# Design review: a minibinder for a Herbaspirillum protein

The target is a dinitrogenase iron-molybdenum cofactor biosynthesis domain-containing protein from Herbaspirillum.

Target sequence: MAAGASFLTFCACSPGEAIPWLEEAERKGREEGGRTLADLIPRGQCYMLGIDGKPVGAYLLEQVGCEVFILAAAGRADIDLTAAIDQVVTFQAEGFESVAFRTIRPGLMKKSAALGYVRCGNVMRKRIAP

Starting minibinder: MFTILSPKIIYSLSIDGLRVTFEFDVRIGGEDRTVIVEIETDPSGRPRFRSVSVEDRRFRREFREEVLRLLRKRFR

This is the structural model for those sequences.
Amino acid sequence: MAAGASFLTFCACSPGEAIPWLEEAERKGREEGGRTLADLIPRGQCYMLGIDGKPVGAYLLEQVGCEVFILAAAGRADIDLTAAIDQVVTFQAEGFESVAFRTIRPGLMKKSAALGYVRCGNVMRKRIAP
Amino acid sequence: MFTILSPKIIYSLSIDGLRVTFEFDVRIGGEDRTVIVEIETDPSGRPRFRSVSVEDRRFRREFREEVLRLLRKRFR
């Protein structure tokens, strides 16, 4: 295991590149409403997440007014996906007021709260600094 | 004149700074070319062009300004 810092990469990608990652996560643990991945993809833009140049996951973002909403995210089980997604999406959201996502899982609520997200029902929201 | 067509932008984030690779299809003088641009930040956070694979001197400033504008739009 590398002791030094790794770098995170991201880039926009096609739905075809993201779906294998996102479907696997959906299959394993569906906990958000009745919307399918097929219903979500047209609402936003897919991204590939990488570490040291290697793909490790994918995520889907939607702009809702001045907010960036994370519609879906998935990745390798052996990484801190929540922290990685937060880091890249916070960077992407420069100029927006906030980043948000929906969850009903208490563990994810606690983990994201440590990253600065504030709970509003089933939505976790983080304000982006002016 | 030039037109940037279908940019692909790869951001690399680390504790030491930001590195961005742009892969552009660019139309210059009726020709389409793929241009690769690498930008990195210095310690002050100011972006610096590390390399540009193909550059038309007549449009150098305008092209680089447009690349920097795209850099500031990290999400679309």

All structures and binding effects described here were computed, and none was measured.

1. The first mutant, L13->Q, L18->F, F75->H and R76->M, ranked far lower than the starting design, which remained the reference. In the binder's first strand, L13 had formed a backbone hydrogen bond with target L8 and rested against target F10, V88 and F91. Binder L18, in the second strand, also met F91, while the C-terminal F75 lay among target Y47, L61, V68, F96 and their neighbors. The mutant could not be placed reliably. More polar side chains at 13 and 75 plausibly suited these largely hydrophobic surfaces poorly.

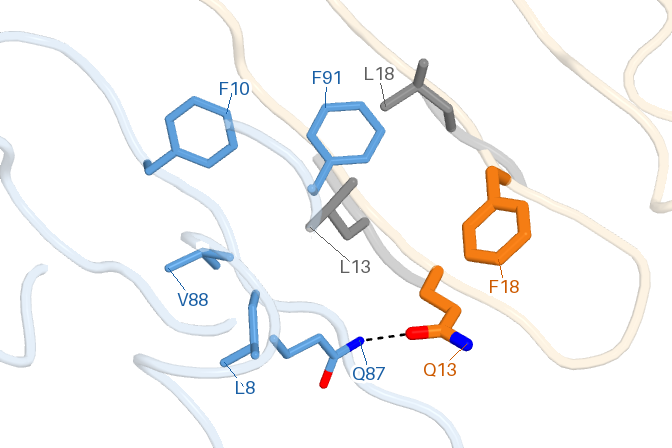
L13->Q and L18->F near target L8, F10, V88 and F91, with old side chains in gray, new ones in orange and target residues in blue. The close-ups each come from a single predicted structure, whose polar contacts are dashed; the description keeps to bonds found in a majority of the models.

2. Y11->V with R76->V was predicted to diminish binding. Binder Y11 had hydrogen-bonded to target F10 through the backbone and lain against both F10 and F91, whereas binder R76 only grazed target Y47. No dependable complex emerged. Valine lacks the reach and flat face of tyrosine, which makes position 11 the likelier source of the loss.

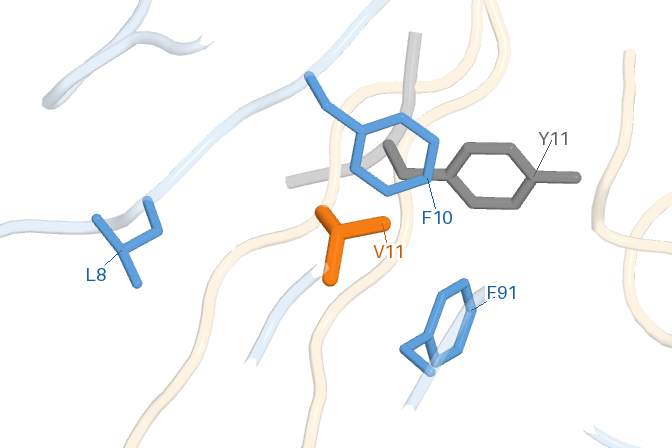
Y11->V beside target L8, F10 and F91.

3. Y11->D, S12->D, L18->F and R74->E gave a large predicted loss, with the binding mode left uncertain. Binder S12 had touched target F7, and binder R74 had formed a salt bridge with target E94. The mutant put carboxylates where the reference met aromatic rings and replaced an attraction to E94 with possible repulsion. Either could have contributed.

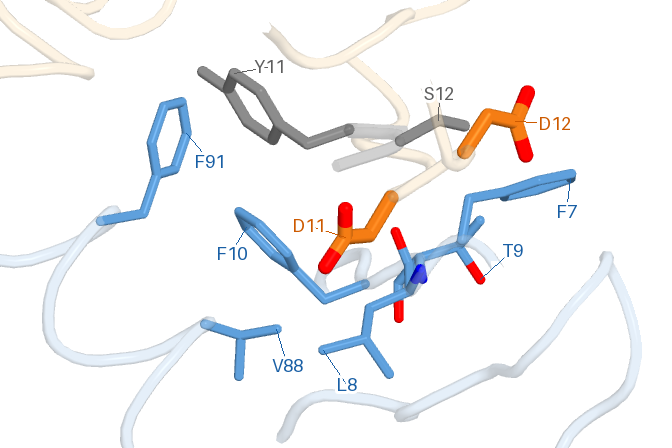
Y11->D and S12->D, overlaid on the reference pose, near target F7, F10 and F91.

4. The mutant carrying I10->V, Y11->I, L18->A and R74->H was expected to be a much weaker binder. Binder I10 had rested on target C11, and the other changed residues had all met target F91. Its position on the target was unresolved, but shrinking several side chains around the same ring may have left too little surface to bury it.

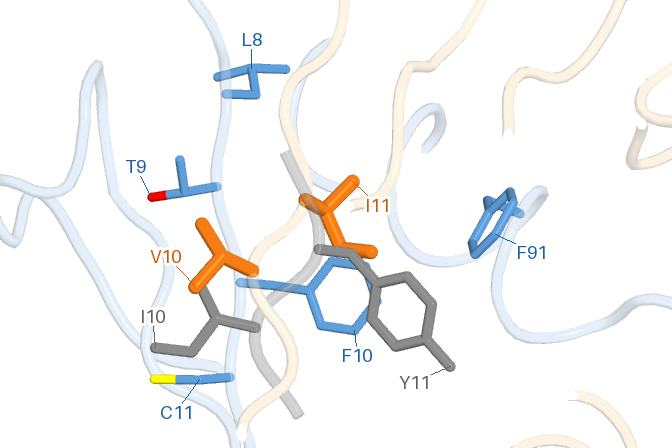
Y11->I and I10->V near target F10, C11 and F91.

5. S14->L with I15->P was predicted to boost binding, and this mutant became the reference. Like the serine, binder L14 lay against target F7. P15, in the following loop, joined it there, where isoleucine had made no lasting contact. Binder L13 also reached target Q87, although the contacts of binder S12 with F7 and of binder Y11 and R74 with F91 were lost. Leucine and proline probably gave the F7 ring a better nonpolar cover, but their shares could not be separated.

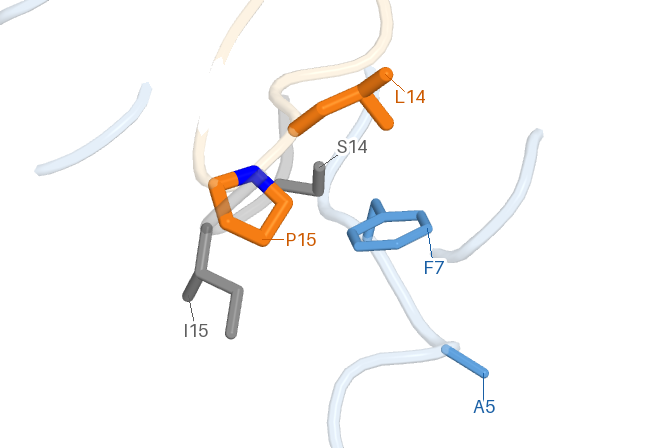
S14->L and I15->P near target A5 and F7.

6. By the score, L14->I with P15->S was inferior to the reference. Binder I14 still met target F7, but S15 only brushed it. Binder F75 regained contact with target L61, V68 and F96, which did not compensate. The result suggested that proline's ring, or its restraint of the loop, was useful beside F7, though the branching of isoleucine may also have mattered.

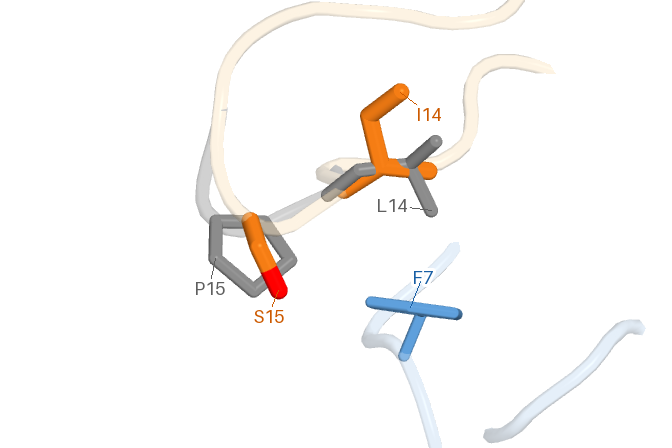
P15->S and L14->I beside target F7.

7. L13->V, L14->F, P15->L and L18->M ranked far lower. In the reference, binder L13 had reached target Q87, V88 and F91, with L14 and P15 on target F7 and L18 on F91. The mutant yielded no trustworthy arrangement. Since every replacement was hydrophobic, side-chain shape and loop geometry seemed to matter as well as nonpolar character.

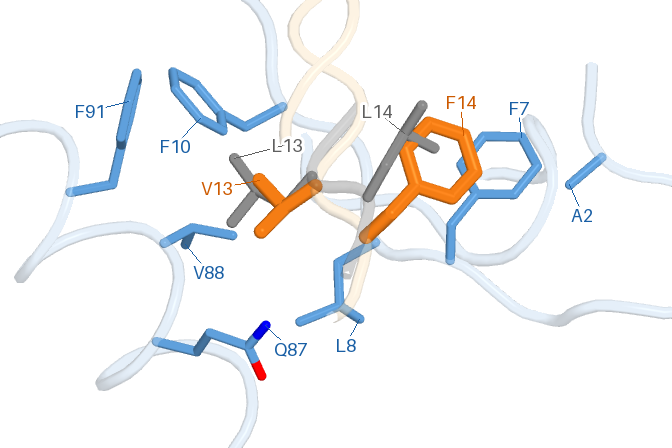
L13->V and L14->F near target F7, F10, V88 and F91.

8. A large loss was predicted for Y11->M, L13->I, L14->N and R76->K. The changes removed the binder's aromatic ring from target F10, altered the branching of the side chain facing target V88 and F91, and offered target F7 an amide in place of leucine. Binder R76 had held no persistent contact, so the strand changes were the more plausible cause. The mutant's placement was too uncertain to say more.

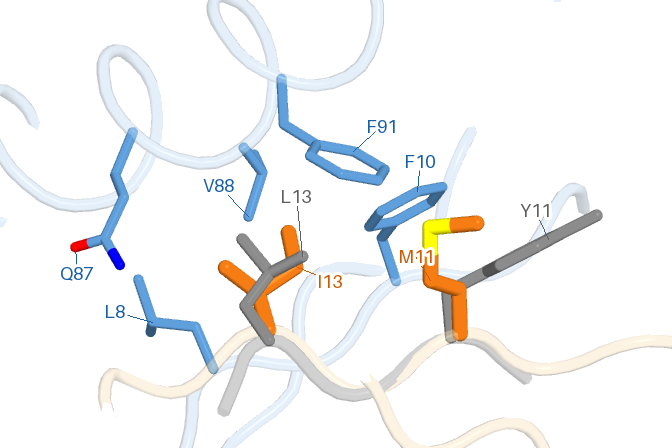
L13->I and Y11->M, overlaid on the reference pose, near target L8, F10, V88 and F91.

9. K8->Y, I9->Q, Y11->F and P15->K were together predicted to diminish binding sharply, and no reliable complex was obtained. Binder K8 and I9 had only skimmed the target around C11, while Y11 met target F10 and P15 met target F7. Phenylalanine preserved the ring at 11, but with proline also replaced by a flexible, charged residue, the loss could not be assigned to the missing hydroxyl.

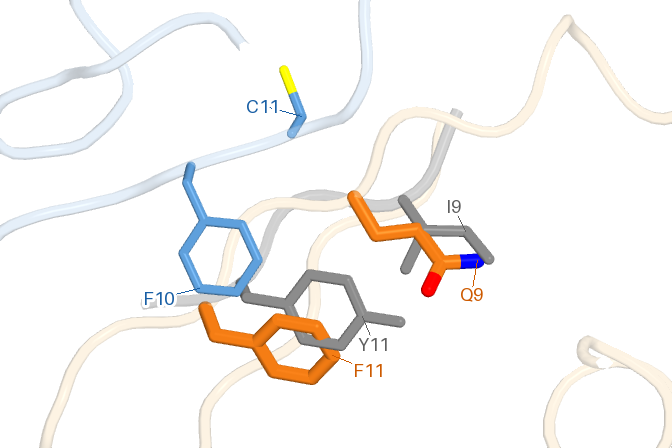
Y11->F and I9->Q, overlaid on the reference pose, near target F10 and C11.

10. L5->K, L13->M, L18->V and R74->P produced a predicted gain and were carried forward. Binder M13 kept the backbone hydrogen bond to target L8 and lay against L8, F10 and F91, where leucine had met Q87, V88 and F91. Binder V18 stayed on F91 and Y11 returned to it, while I10 left target C11. Positions 5 and 74 had no stable contact before or after. Flexible, unbranched methionine may have fitted better among the target's hydrophobic side chains, though it was not tested alone.

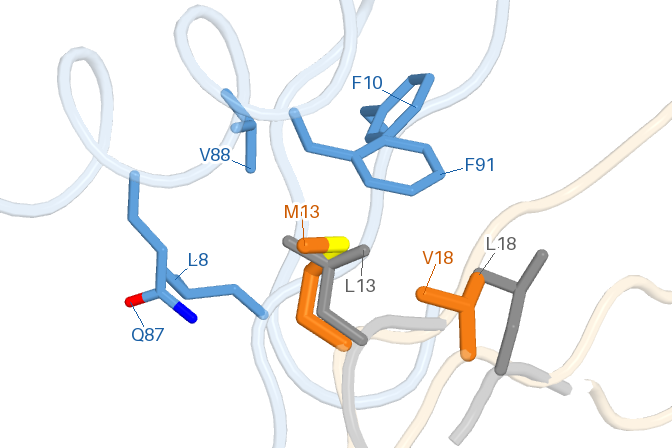
L13->M and L18->V among target L8, F10, Q87, V88 and F91.

11. With M13->K and F75->L, the design was expected to be a far weaker binder. Binder M13 had sat among target L8, F10 and F91, whereas F75 by then only grazed target Y47. The mutant had no well-defined binding mode. Lysine resembles methionine in shape, but its charge would be costly to bury in that cluster, making it the main suspect.

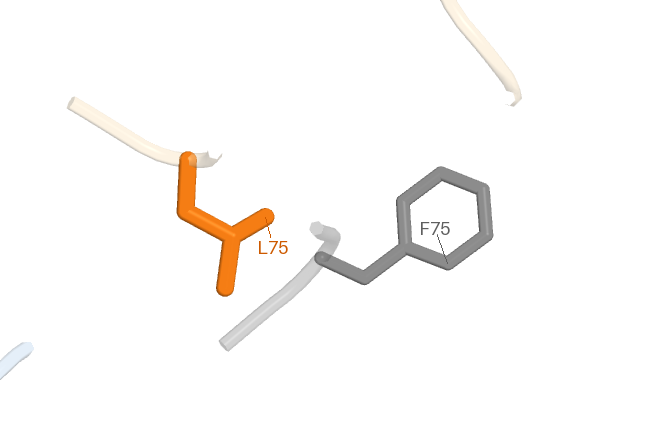
F75->L, overlaid on the reference pose, with no target residue near enough to be drawn.

12. T41->I with F75->L ranked higher and became the reference. Binder I41, in the third strand, lightly touched target F91, a contact threonine had lacked. L75 settled against target L61, Q63, V68, Q92 and F96. Its binder neighbors also engaged: P74 met F96, and R76 formed a backbone hydrogen bond with Q92 and a salt bridge with target E94. Leucine appeared to seat the tail in this mostly nonpolar pocket, perhaps helped by I41. Its presence here further implicated M13->K in the previous loss.

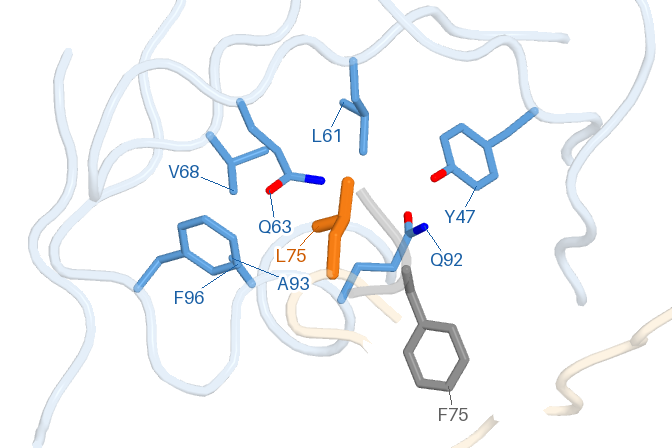
F75->L, with the old binder overlaid on the new pose, among target L61, Q63, V68, Q92 and F96.

13. I9->V with R76->Q left predicted binding about level, and the reference was kept. Binder V9 skimmed target F10, C11 and A12 as isoleucine had. Q76 lost arginine's contacts, including the Q92 hydrogen bond and the E94 salt bridge. Binder L75 left target L61 and Q63, while P74 moved from target F96 to F10, F91 and Q92. The tail apparently had an alternative arrangement in which the salt bridge was dispensable.

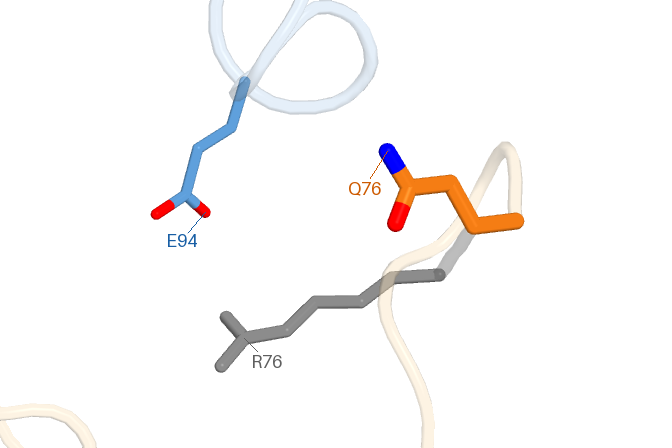
R76->Q near target E94, with the old binder overlaid on the new pose.

14. M13->S with P15->A was far inferior by the score. Both changes cut back binder side chains that had covered hydrophobic target residues: L8, F10 and F91 for M13, and F7 for P15. The complex could not be modelled with confidence. Serine could in principle still make the backbone hydrogen bond, so lost side-chain burial or a looser loop was the more likely explanation.

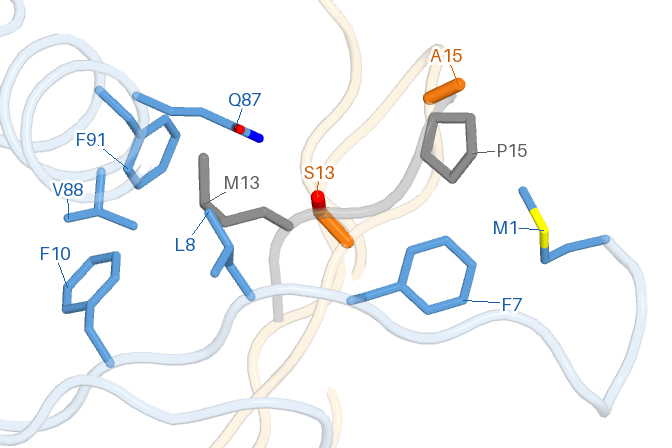
M13->S and P15->A, overlaid on the reference pose, near target F7, L8, F10 and F91.

15. The combination I9->V, E31->R, E40->F and P47->I was expected to be a stronger binder and replaced the reference. Binder V9 retained its slight contact with target F10, C11 and A12. The other positions, in the binder's third and fourth strands, made no lasting target contact in either design. The contacts did not explain the gain. A steadier binder sheet was one possibility, since proline interrupts strand hydrogen bonding and isoleucine favors strands.

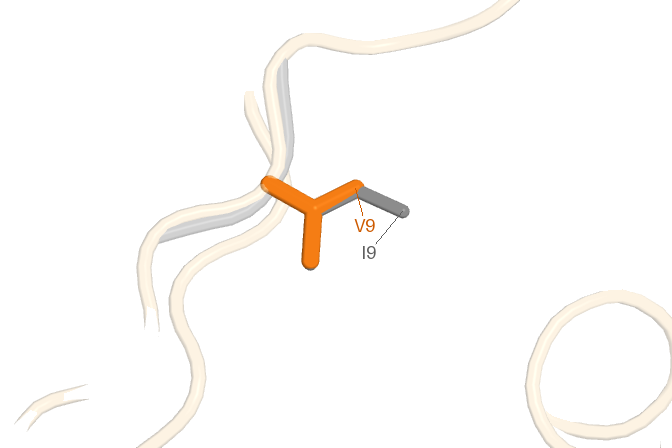
I9->V, with no target residue near enough to be drawn.

16. Y11->Q, L14->I, P15->D and L75->F led to a large predicted loss, with no credible placement on the target. Polar groups replaced binder Y11 at target F10 and F91, and binder P15 at target F7. Position 14 changed its branching, and a larger ring replaced the leucine beside target L61, V68 and F96. Earlier references had tolerated F75, so the changes at 11 and 15 seemed more likely to be responsible.

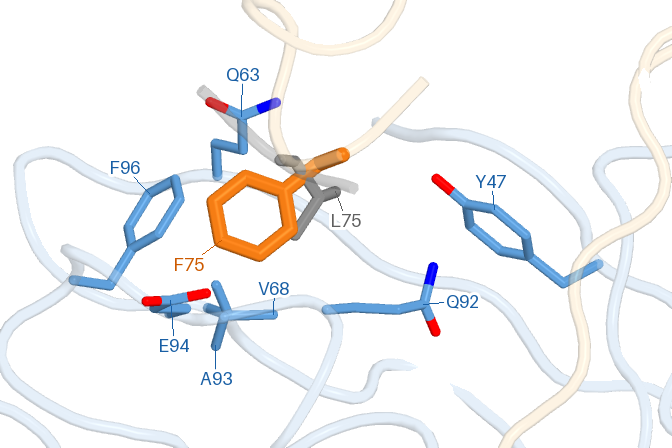
L75->F, overlaid on the reference pose, near target Y47, Q63, V68, Q92 and F96.

17. V18->M, I41->M, L75->I and R76->L ranked lower. Binder M18 kept the contact with target F91, but M41 lost it. I75 moved out of the pocket onto target F91 and Q92, and L76 took its place against target Y47, L61, V68, Q92 and F96, without arginine's hydrogen bond or salt bridge. Binder P74 left F96, and M13 exchanged target L8 for Q87 and V88. The pocket again held a leucine, but the accompanying shifts may have worsened the overall fit.

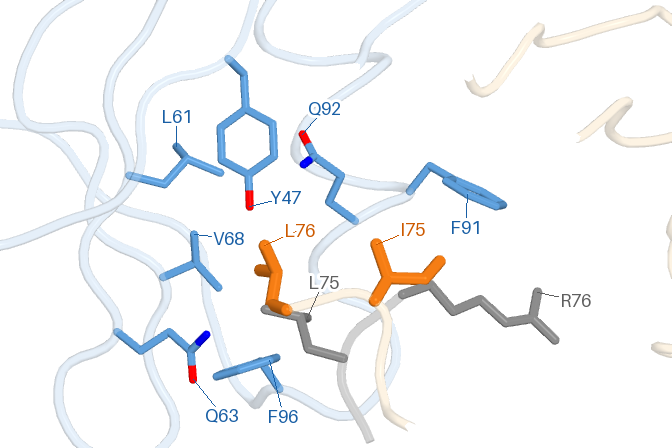
R76->L and L75->I, with the old binder overlaid on the new pose, among target Y47, L61, V68, F91, Q92 and F96.

18. Y11->R, I41->D, P74->M and R76->K were predicted to diminish binding greatly, and the reference stood. Binder R11 preserved the backbone hydrogen bond and side-chain contact with target F10 but no longer met F91. D41, M74 and K76 lost their predecessors' contacts, and binder L75 withdrew from target L61, Q63 and V68. Binder I10 newly touched target T9. Strand pairing thus survived, but was apparently insufficient with F91 less covered and the tail displaced.

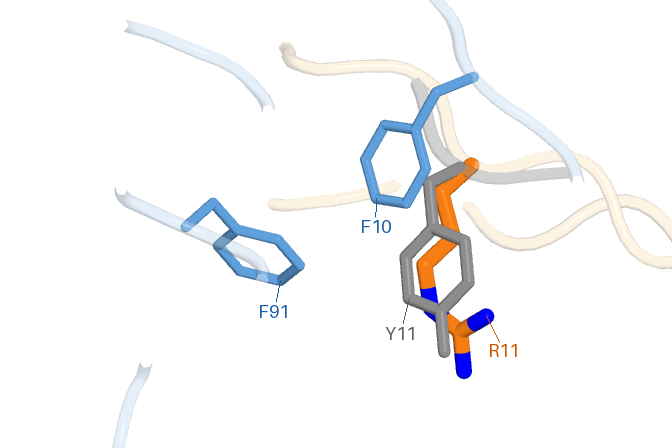
Y11->R beside target F10 and F91.

The best design was mutant 15, which also carried the changes of mutants 5, 10 and 12. It ranked far higher than the starting design, and its interface was predicted with confidence.

Final sequence: MFTIKSPKVIYSMLPDGVRVTFEFDVRIGGRDRTVIVEIFIDPSGRIRFRSVSVEDRRFRREFREEVLRLLRKPLR

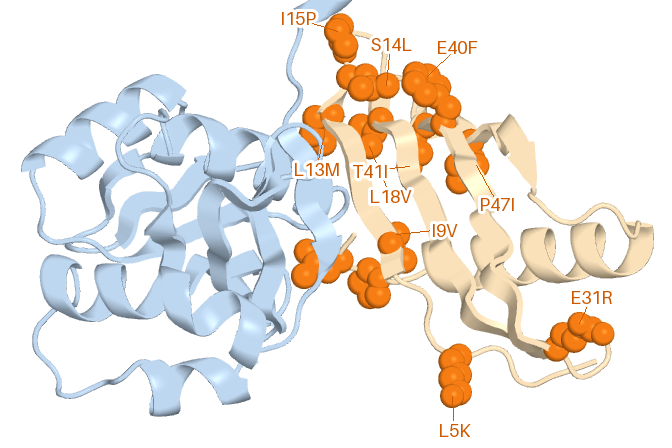
The final complex, with the target in pale blue, the binder in pale orange and side chains that differ from the start as orange spheres.

The predictions favored a binder strand paired with the target's strand, through backbone hydrogen bonds from binder 11 to target F10 and from binder 13 to target L8. Around this pairing, they favored covering target F10 and F91 with tyrosine at 11, methionine or leucine at 13 and an aliphatic residue such as valine at 18. Target F7 was best served by binder L14 and P15. Every mutant that replaced Y11 or P15, or put anything but leucine or methionine at 13, ranked lower, although none of these changes was tested alone.

At the C terminus, the predictions favored binder L75 in the pocket formed by target L61, Q63, V68, Q92 and F96, with P74 beside F96 and I41 near F91. Binder R76 added contacts with target Q92 and E94, but a mutant with glutamine there ranked about the same. On this evidence, the changes to avoid were charged or polar replacements at binder 11, 13 and 15, and shorter or beta-branched side chains at 11 and 13.